# A Nanobody on a Proline Isomerase: Reading the Interface Round by Round

## The surface being covered

Let's begin with the target's surface. The nanobody sits over a greasy hollow lined with aromatic and branched side chains. Around it runs a more polar rim, with an acid, a base, a glutamine, a tyrosine and a loop rich in glycine and proline. A good binder has to satisfy both.

The target is a peptidyl-prolyl cis-trans isomerase from Vibrio, from a family of enzymes that speed the flipping of the peptide bond before proline. Everything here, structures and binding effects alike, is computed; none of it has been measured.

Target sequence: MKVHYHGELLDGTVFDSSVERGEPISFGLNQVIKGWQEGVQLMVVGEKTRFYIPSNLGYGKNGTGPIPPSAVLIFDVELLAIE

Starting nanobody: EVQLVESGGGLVQPGGSLRLSCAASGRTSSILVMAWFRQAPGQEREFVAGIRWSDGSTLYADSVRGRFTNSRDNSKNTLYLQMNSLRAEDTAVYYCAALSHMIITDYTPANFYNYWGQGTLVTVSS

Predicted complex (target, then binder):
Amino acid sequence: MKVHYHGELLDGTVFDSSVERGEPISFGLNQVIKGWQEGVQLMVVGEKTRFYIPSNLGYGKNGTGPIPPSAVLIFDVELLAIE
Amino acid sequence: EVQLVESGGGLVQPGGSLRLSCAASGRTSSILVMAWFRQAPGQEREFVAGIRWSDGSTLYADSVRGRFTNSRDNSKNTLYLQMNSLRAEDTAVYYCAALSHMIITDYTPANFYNYWGQGTLVTVSS
Repeated sequence: MKVHYHGELLDGTVFDSSVERGEPISFGLNQVIKGWQEGVQLMVVGEKTRFYIPSNLGYGKNGTGPIPPSAVLIFDVELLAIE
Repeated sequence: EVQLVESGGGLVQPGGSLRLSCAASGRTSSILVMAWFRQAPGQEREFVAGIRWSDGSTLYADSVRGRFTNSRDNSKNTLYLQMNSLRAEDTAVYYCAALSHMIITDYTPANFYNYWGQGTLVTVSS
């Protein structure tokens, strides 16, 4: 699957964005965080969807890098292609 | 916006050791994983070892487990690969790579890494 995405914390902090980098990412569903596996598989090409991902489906109580512990993640995802 | 510079490659006899270094600069706060890949002539790039930057947890390819040690120095943003008990099949160009896509959980495919060093040649030959 090939997507553009924009990821924010609940307070509006952007932690990652393929849109800001200008390059989409291609992946298999088993290669991404659990919340994406559940959500992105339901999308159709051309769809733009906002996901609210609880921490147990994201980075958990430990977080990683710019993502604090127990963070809820907001992703805006656009499905560009199924590869 | 992240630059990676490898060093430490060279010629070594079988059974010998080398230590590779990779200095990271630029927007290093966005790095999720740093890793070493290698490529022998006519082969695809092969995952060697990775380290998650936030907690230092490591993953090794089976072919190097027990012989290679991946480590880091956060104060210098530097990744190290200590290679021991080297064999002829370890001969390759070794690349440092960084992954900044926060949604990725499988760190072994090379195509997920968005920053790459120039490579450093390791030759294991008698």

Numbers simply count along each chain, so they won't match the usual antibody schemes. On the target, the hollow includes Ile25, Phe27, Val32, Ile33, Trp36 and Phe75, while the rim includes Asp16, Arg21, Gln31, Tyr59, Thr64 and Pro66. On the binder, most contacts come from CDR3, with CDR1 and CDR2 alongside. In each round, substitutions are made on the parent, meaning the best design so far.

## The CDR1 edge and the CDR3 arm

The first round makes one substitution in CDR1, S29F. Binding is predicted to hold about steady versus the parent. Ser29 only grazes the target's Pro66, and the modelled Phe29 finds no lasting partner at all. An aromatic ring can't contribute much if it touches nothing, which may be why little changes. The parent remains the starting design.

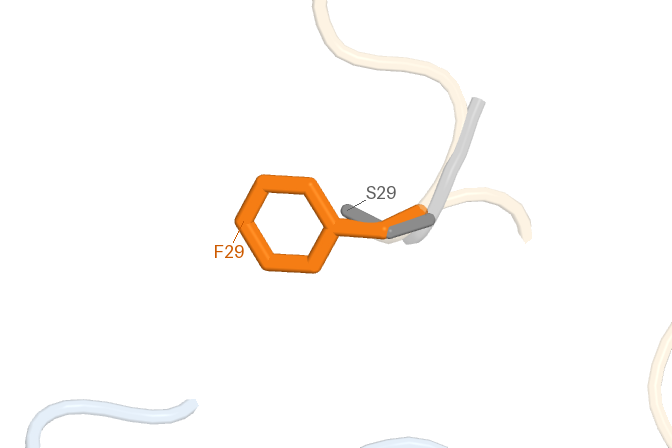
S29F in close-up, with the old side chain gray, the new one orange and no target residue close enough to be drawn in blue. Only one of the repeated predictions is pictured each time, with dashes for its possible hydrogen bonds; only those that persist from model to model count as bonds in the text.

Next come two CDR3 substitutions together, S100D and F112Q. It is a pair whose predicted consequence is worse binding. In the parent, Ser100 lies lightly against the target's Asp16 and Arg21, while Phe112 packs against Phe27 and Gln31. The model finds no trustworthy placement for the variant. Replacing a greasy ring with a polar amide plausibly costs packing on Phe27, but the round can't separate the two changes. The parent stays.

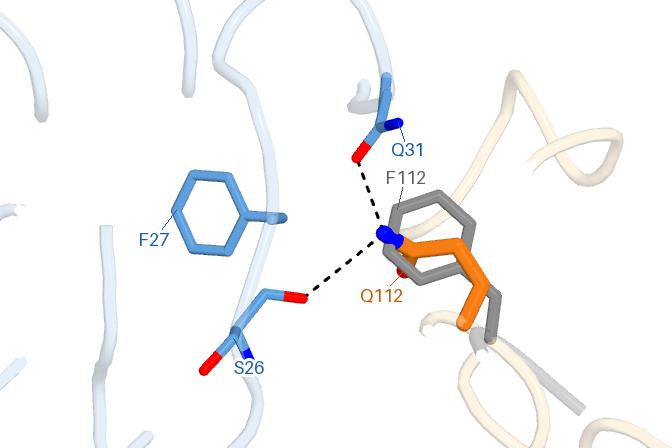
F112Q in close-up, with the target's Ser26, Phe27 and Gln31.

The third round combines S29F in CDR1 with I103M and D106H in CDR3. With the parent as the baseline, the trio raises predicted affinity for the target. Phe29 now packs on the target's Gly65 and Pro66. Met103 gains Tyr5 and keeps its backbone pairing with Ile33, though it gives up Phe75 and a backbone hydrogen bond to Tyr59. His106 still packs on Gln31 without Asp106's hydrogen bond. Extra greasy contact at the loop may help, but the credit is shared. All three carry forward.

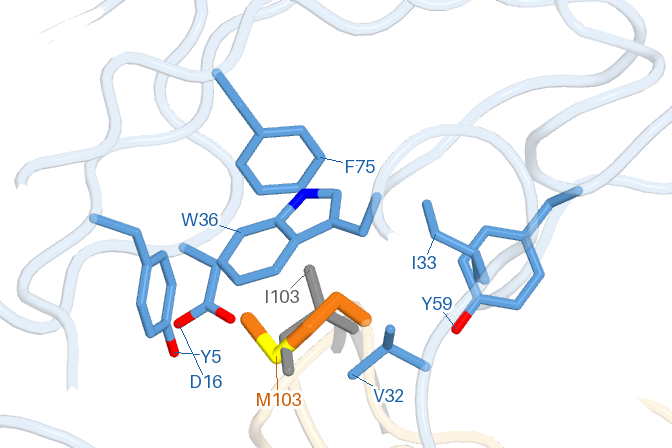
I103M in close-up, with the target's Tyr5, Asp16, Val32, Ile33, Trp36, Tyr59 and Phe75.

## The middle of CDR3 and its neighbors

Three CDR3 substitutions follow: I104F, H106L and P109S. Looking at the set, the predicted binding verdict is strongly unfavorable. In the parent, Ile104 packs on the target's Ile25, His106 packs on Gln31, and Pro109 just brushes Gln31. The model offers no dependable pose for the replacements, so the contacts can't say which one does the harm. The parent stays.

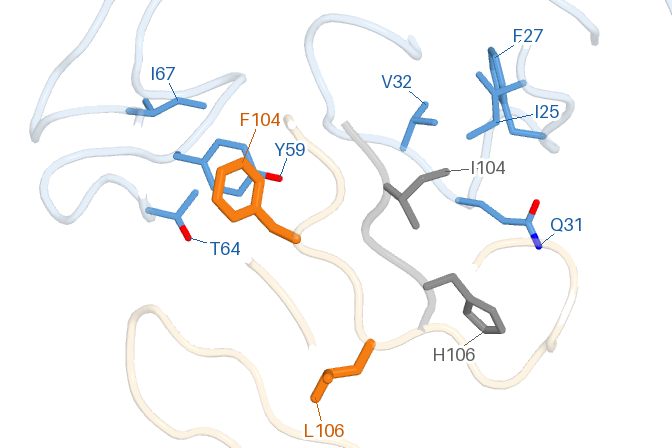
I104F and H106L laid onto the earlier design's pose, with the target's Ile25, Phe27, Gln31, Val32, Tyr59, Thr64 and Ile67.

The next round touches all three loops: L32N in CDR1, D55Q in CDR2 and S100L in CDR3. On this prediction, the combination would make binding much stronger. Leu32 gives up its packing on the target's Tyr59 and Thr64, leaving Asn32 with a light touch on Tyr59. Gln55 gains a hydrogen bond to Thr64, where Asp55 had no steady contact. Leu100 stays loosely beside Asp16 and Arg21. Elsewhere, Ser54 now bonds to Gly65's backbone, while Met102 loses Ile67. Neutral polar groups plausibly suit this rim, though no single change can claim the gain. All three join the parent.

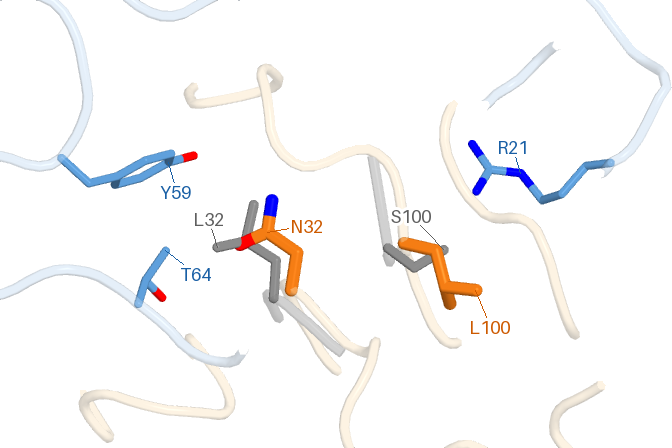
L32N and S100L in close-up, with the target's Arg21, Tyr59 and Thr64.

Now a single CDR3 substitution, I104H. Binding is predicted to deteriorate sharply versus the parent. Ile104 rests on the target's Ile25, and the model can't place the histidine reliably. A polar ring is probably a poor partner for that greasy side chain. The parent keeps Ile104.

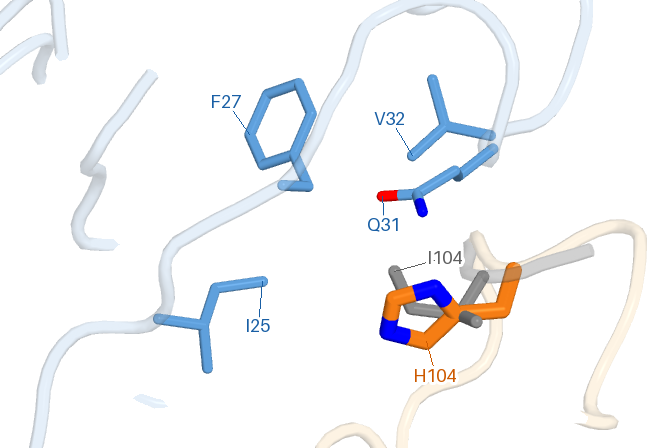
I104H in close-up, with the target's Ile25, Phe27, Gln31 and Val32.

The following round pairs N32F in CDR1 with I104W in CDR3. It is a combination whose predicted consequence is far worse binding. Asn32 had only its slight contact with the target's Tyr59, and Ile104 its packing on Ile25; neither new ring gets a believable position. Both residues are much bulkier than what they replace, so crowding is a reasonable suspicion, but the blame can't be divided. The parent is unchanged.

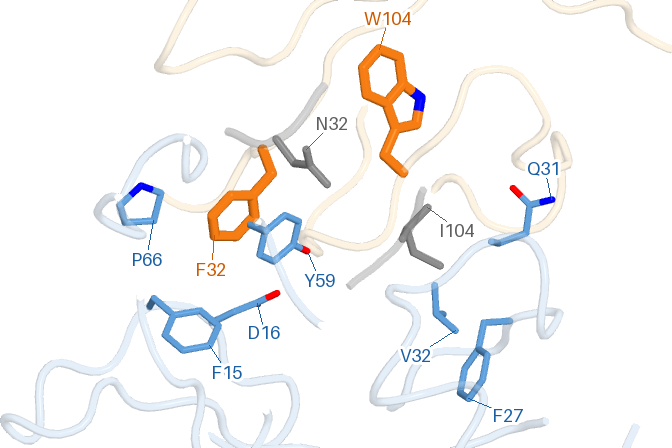
I104W and N32F in close-up, with the target's Phe15, Asp16, Phe27, Gln31, Val32, Tyr59 and Pro66.

## From the proline loop to the base of CDR3

We return to CDR1 for one substitution, S30Y. With the parent as the baseline, it raises predicted affinity for the target. Ser30 has no steady contact; Tyr30 packs on the target's Phe15 and Pro66, and Met102 recovers its packing on Ile67. Because this change stands alone, the gain belongs to it, probably through the new aromatic contact. Tyr30 carries forward.

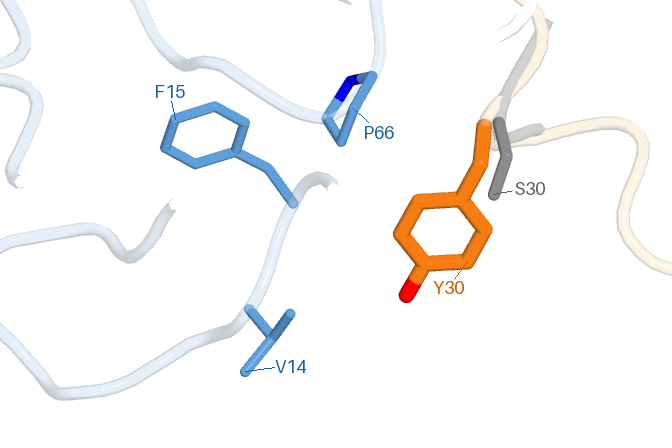
S30Y in close-up, with the target's Val14, Phe15 and Pro66.

Two CDR3 substitutions come next, H101V and M103W. Looking at the pair, the predicted verdict is strongly unfavorable. Val101 still packs on the target's Ile25 but loses histidine's hydrogen bonds to Tyr5 and Arg21. Trp103, meanwhile, touches more of the hollow than Met103 did, adding Val3, Ile25, Phe27 and Phe75. More contact doesn't rescue the design. The lost polar bonds may be part of the reason, but the pair isn't separated. The parent stays.

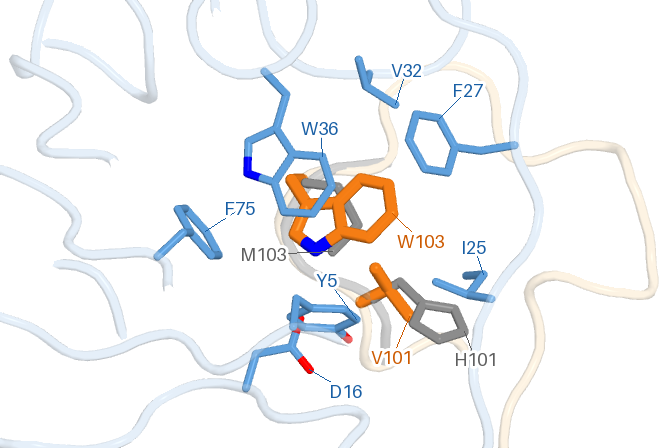
M103W and H101V in close-up, with the target's Tyr5, Asp16, Ile25, Phe27, Val32, Trp36 and Phe75.

Near the end of CDR3, the next round makes N114P. On this prediction, the substitution would make binding much weaker. Asn114 merely brushes the target's Arg21, and Pro114 has no steady contact. So small a loss doesn't explain so large a drop. Proline restricts the backbone, so a disturbed loop is possible, but that is a guess. Asn114 stays in the parent.

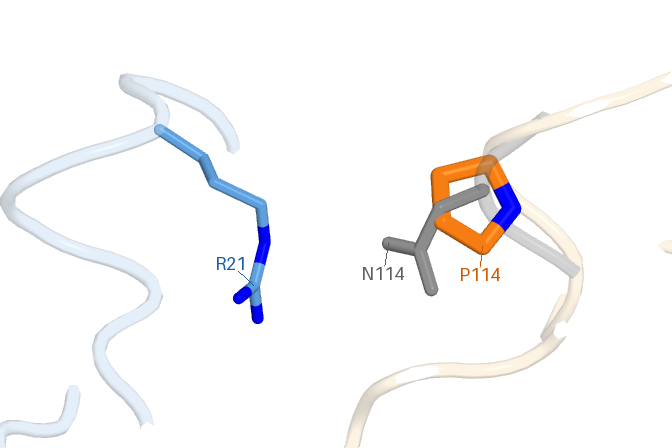
N114P in close-up, with the target's Arg21.

The next round makes L100R and T105I, both in CDR3. Binding is predicted to deteriorate versus the parent. Arg100 forms a salt bridge with the target's Asp16, yet it also brings positive charge close to Arg21. Ile105 keeps its backbone pairing with Gln31 and its packing on Val32 and Ile33, but loses the threonine side chain's bond to Gln31's backbone. Like-charge repulsion and that lost bond are both plausible costs, with no way to weigh them here. The parent is retained.

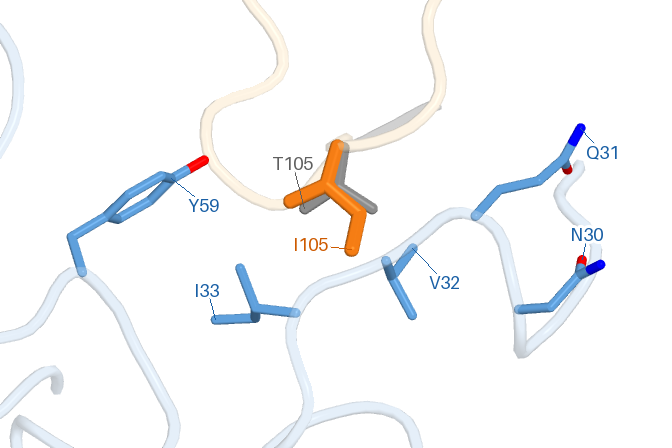
T105I in close-up, with the target's Asn30, Gln31, Val32, Ile33 and Tyr59.

## The aromatic anchors and the polar rim

This round joins F29E in CDR1 with F112A in CDR3. It is a pair whose predicted consequence is far worse binding. Phe29 packs on the target's Gly65 and Pro66, while Glu29 only skims Pro66. Phe112 covers Ile25, Phe27 and Gln31, while Ala112 barely reaches Gln31. Ile104 picks up Gln31, a small return. Losing two greasy rings at once is the likely cost, though their shares are unknown. The parent stays.

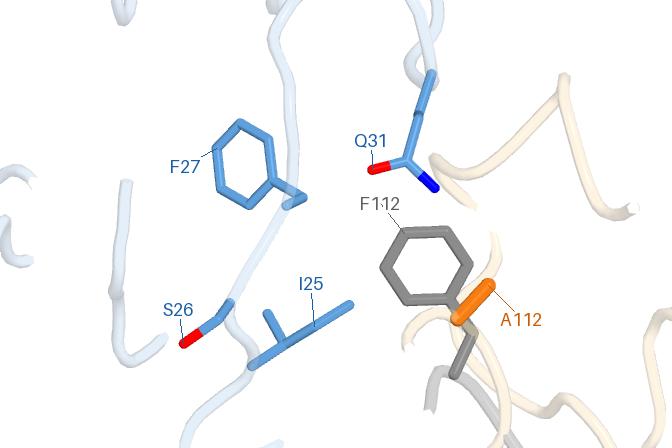
F112A in close-up, with the target's Ile25, Ser26, Phe27 and Gln31.

At the same CDR3 position, the next round tests F112E alone. With the parent as the baseline, it strongly lowers predicted affinity for the target. Glu112 makes a hydrogen bond to the target's Gln31 but abandons the packing on Ile25 and Phe27. Ile104 gains Gln31, and Thr105 loses Val32. A charged side chain seems a poor substitute for a ring against these greasy neighbors. Phe112 remains.

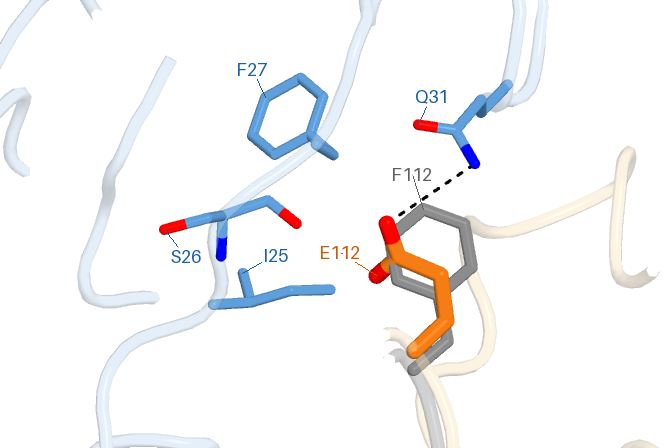
F112E in close-up, with the target's Ile25, Ser26, Phe27 and Gln31.

Then comes I104F, this time by itself. Looking at this substitution, the predicted verdict is strongly unfavorable. Phe104 reaches more of the target than Ile104, adding Phe27, Gln31 and Val32 to Ile25, while the binder's Phe112 loses its packing on Phe27. The larger ring may intrude on its neighbor's place, but the contacts alone don't account for the size of the drop. Ile104 stays.

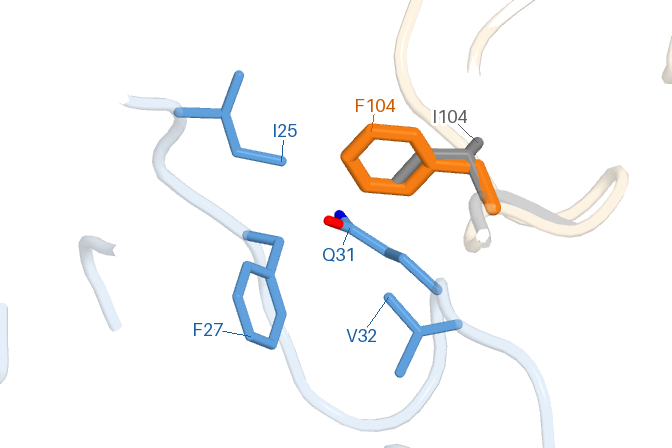
I104F in close-up, with the target's Ile25, Phe27, Gln31 and Val32.

In CDR1, the next substitution is N32D. On this prediction, it would make binding much weaker. Asn32 has only a light touch on the target's Tyr59, and the model gives Asp32 no convincing pose. The change swaps a neutral side chain for a negative one of similar size, so charge is the natural suspect, although the contacts don't show why. The parent keeps Asn32.

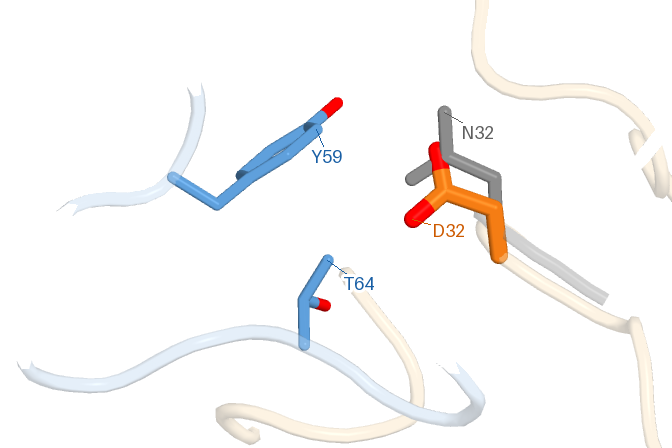
N32D laid onto the earlier design's pose, with the target's Tyr59 and Thr64.

The next round pairs S54T in CDR2 with T105W in CDR3. Binding is predicted to improve over the parent. Thr54 packs on the target's Thr64 and keeps its bond to Gly65's backbone. Trp105 adds Tyr59 to its packing on Val32 and Ile33, and keeps the backbone pairing with Gln31. Asn32 now bonds to Tyr59 and Thr64, and Gln55 packs on Asn62. In exchange, Met103 loses Val32 and Ile33, and Phe112 loses Ile25. The broad tryptophan ring plausibly helps against Tyr59, but the credit is joint. Both changes carry forward.

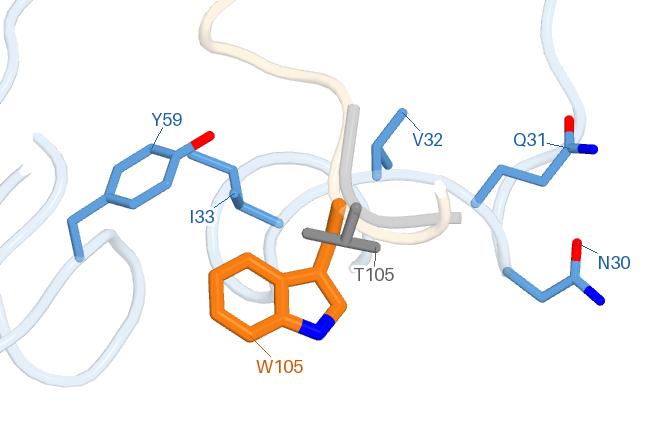
T105W in close-up, with the target's Asn30, Gln31, Val32, Ile33 and Tyr59.

Another round makes F29L in CDR1 and W105T in CDR3. It is a pair whose predicted consequence is worse binding. Leu29 only lightly meets the target's Gly65 and Pro66. Thr105 regains its side-chain bond to Gln31's backbone but gives up Tyr59, and Asn32 loses its bond to Tyr59 as well. Less aromatic surface on the rim is a plausible cause, shared between the two sites. The parent stays.

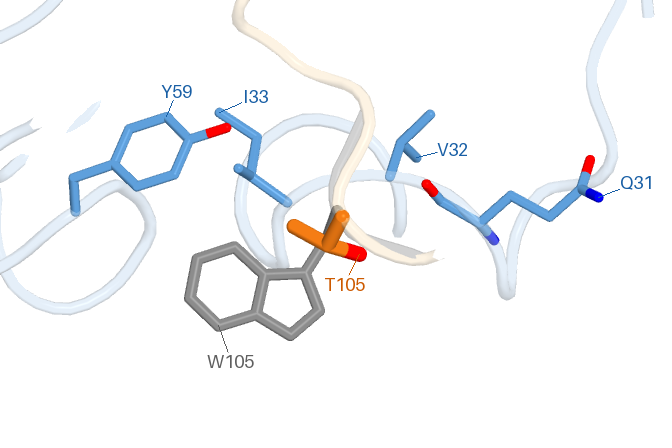
W105T in close-up, with the target's Gln31, Val32, Ile33 and Tyr59.

The next CDR3 pair is M102F and N111V. With the parent as the baseline, it keeps predicted affinity for the target about level. Phe102 retains Met102's contacts and adds packing on the target's Tyr59 and Thr64. Val111 loses a faint touch on Ser26. Elsewhere, Asn32 loses its bond to Thr64, Gln55 its packing on Asn62, and Ile104 its backbone bond to Tyr59. These losses may offset the gains. Neither change is adopted.

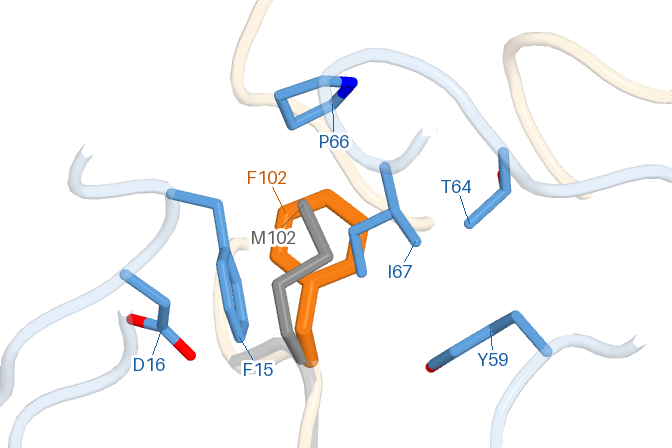
M102F in close-up, with the target's Phe15, Asp16, Tyr59, Thr64, Pro66 and Ile67.

## What this target wants from a binder

The best design is therefore the parent from the S54T and T105W round. It carries S29F, S30Y, L32N, S54T, D55Q, S100L, I103M, T105W and D106H, and is predicted to bind far better than the start.

Final nanobody: EVQLVESGGGLVQPGGSLRLSCAASGRTFYINVMAWFRQAPGQEREFVAGIRWTQGSTLYADSVRGRFTNSRDNSKNTLYLQMNSLRAEDTAVYYCAALLHMMIWHYTPANFYNYWGQGTLVTVSS

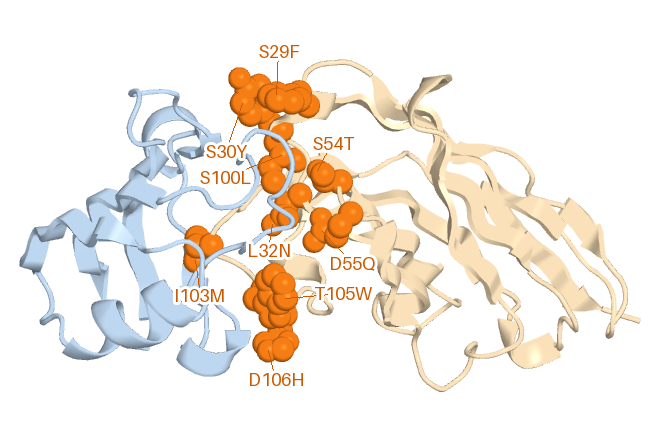
The whole final complex, target pale blue and binder pale orange, with side chains that differ from the start shown as orange spheres.

For the hollow, the predictions favor isoleucine at 104: histidine and phenylalanine each fail alone, so neither grease nor added contact is enough. They favor phenylalanine at 112, where glutamate alone is costly and both glutamine and alanine appear in losing pairs. Methionine at 103 and histidine at 101 belong to the best design, but their separate worth is untested.

Around the rim, tyrosine at 30 has the clearest support, against the target's Phe15 and Pro66. Phenylalanine at 29 and tryptophan at 105 look useful in company, though neither is proven alone. At 32, neutral, polar asparagine is favored over aspartate. Threonine at 54 and glutamine at 55 suit the polar loop around Thr64 and Gly65, again with shared credit.

What should a designer avoid? The predictions advise against proline at 114 and charge at 32 or 112, and suggest caution with charge at 100, between the target's Asp16 and Arg21. Above all, they warn against counting contacts: a larger side chain can touch more of this target and still be predicted to bind it less well.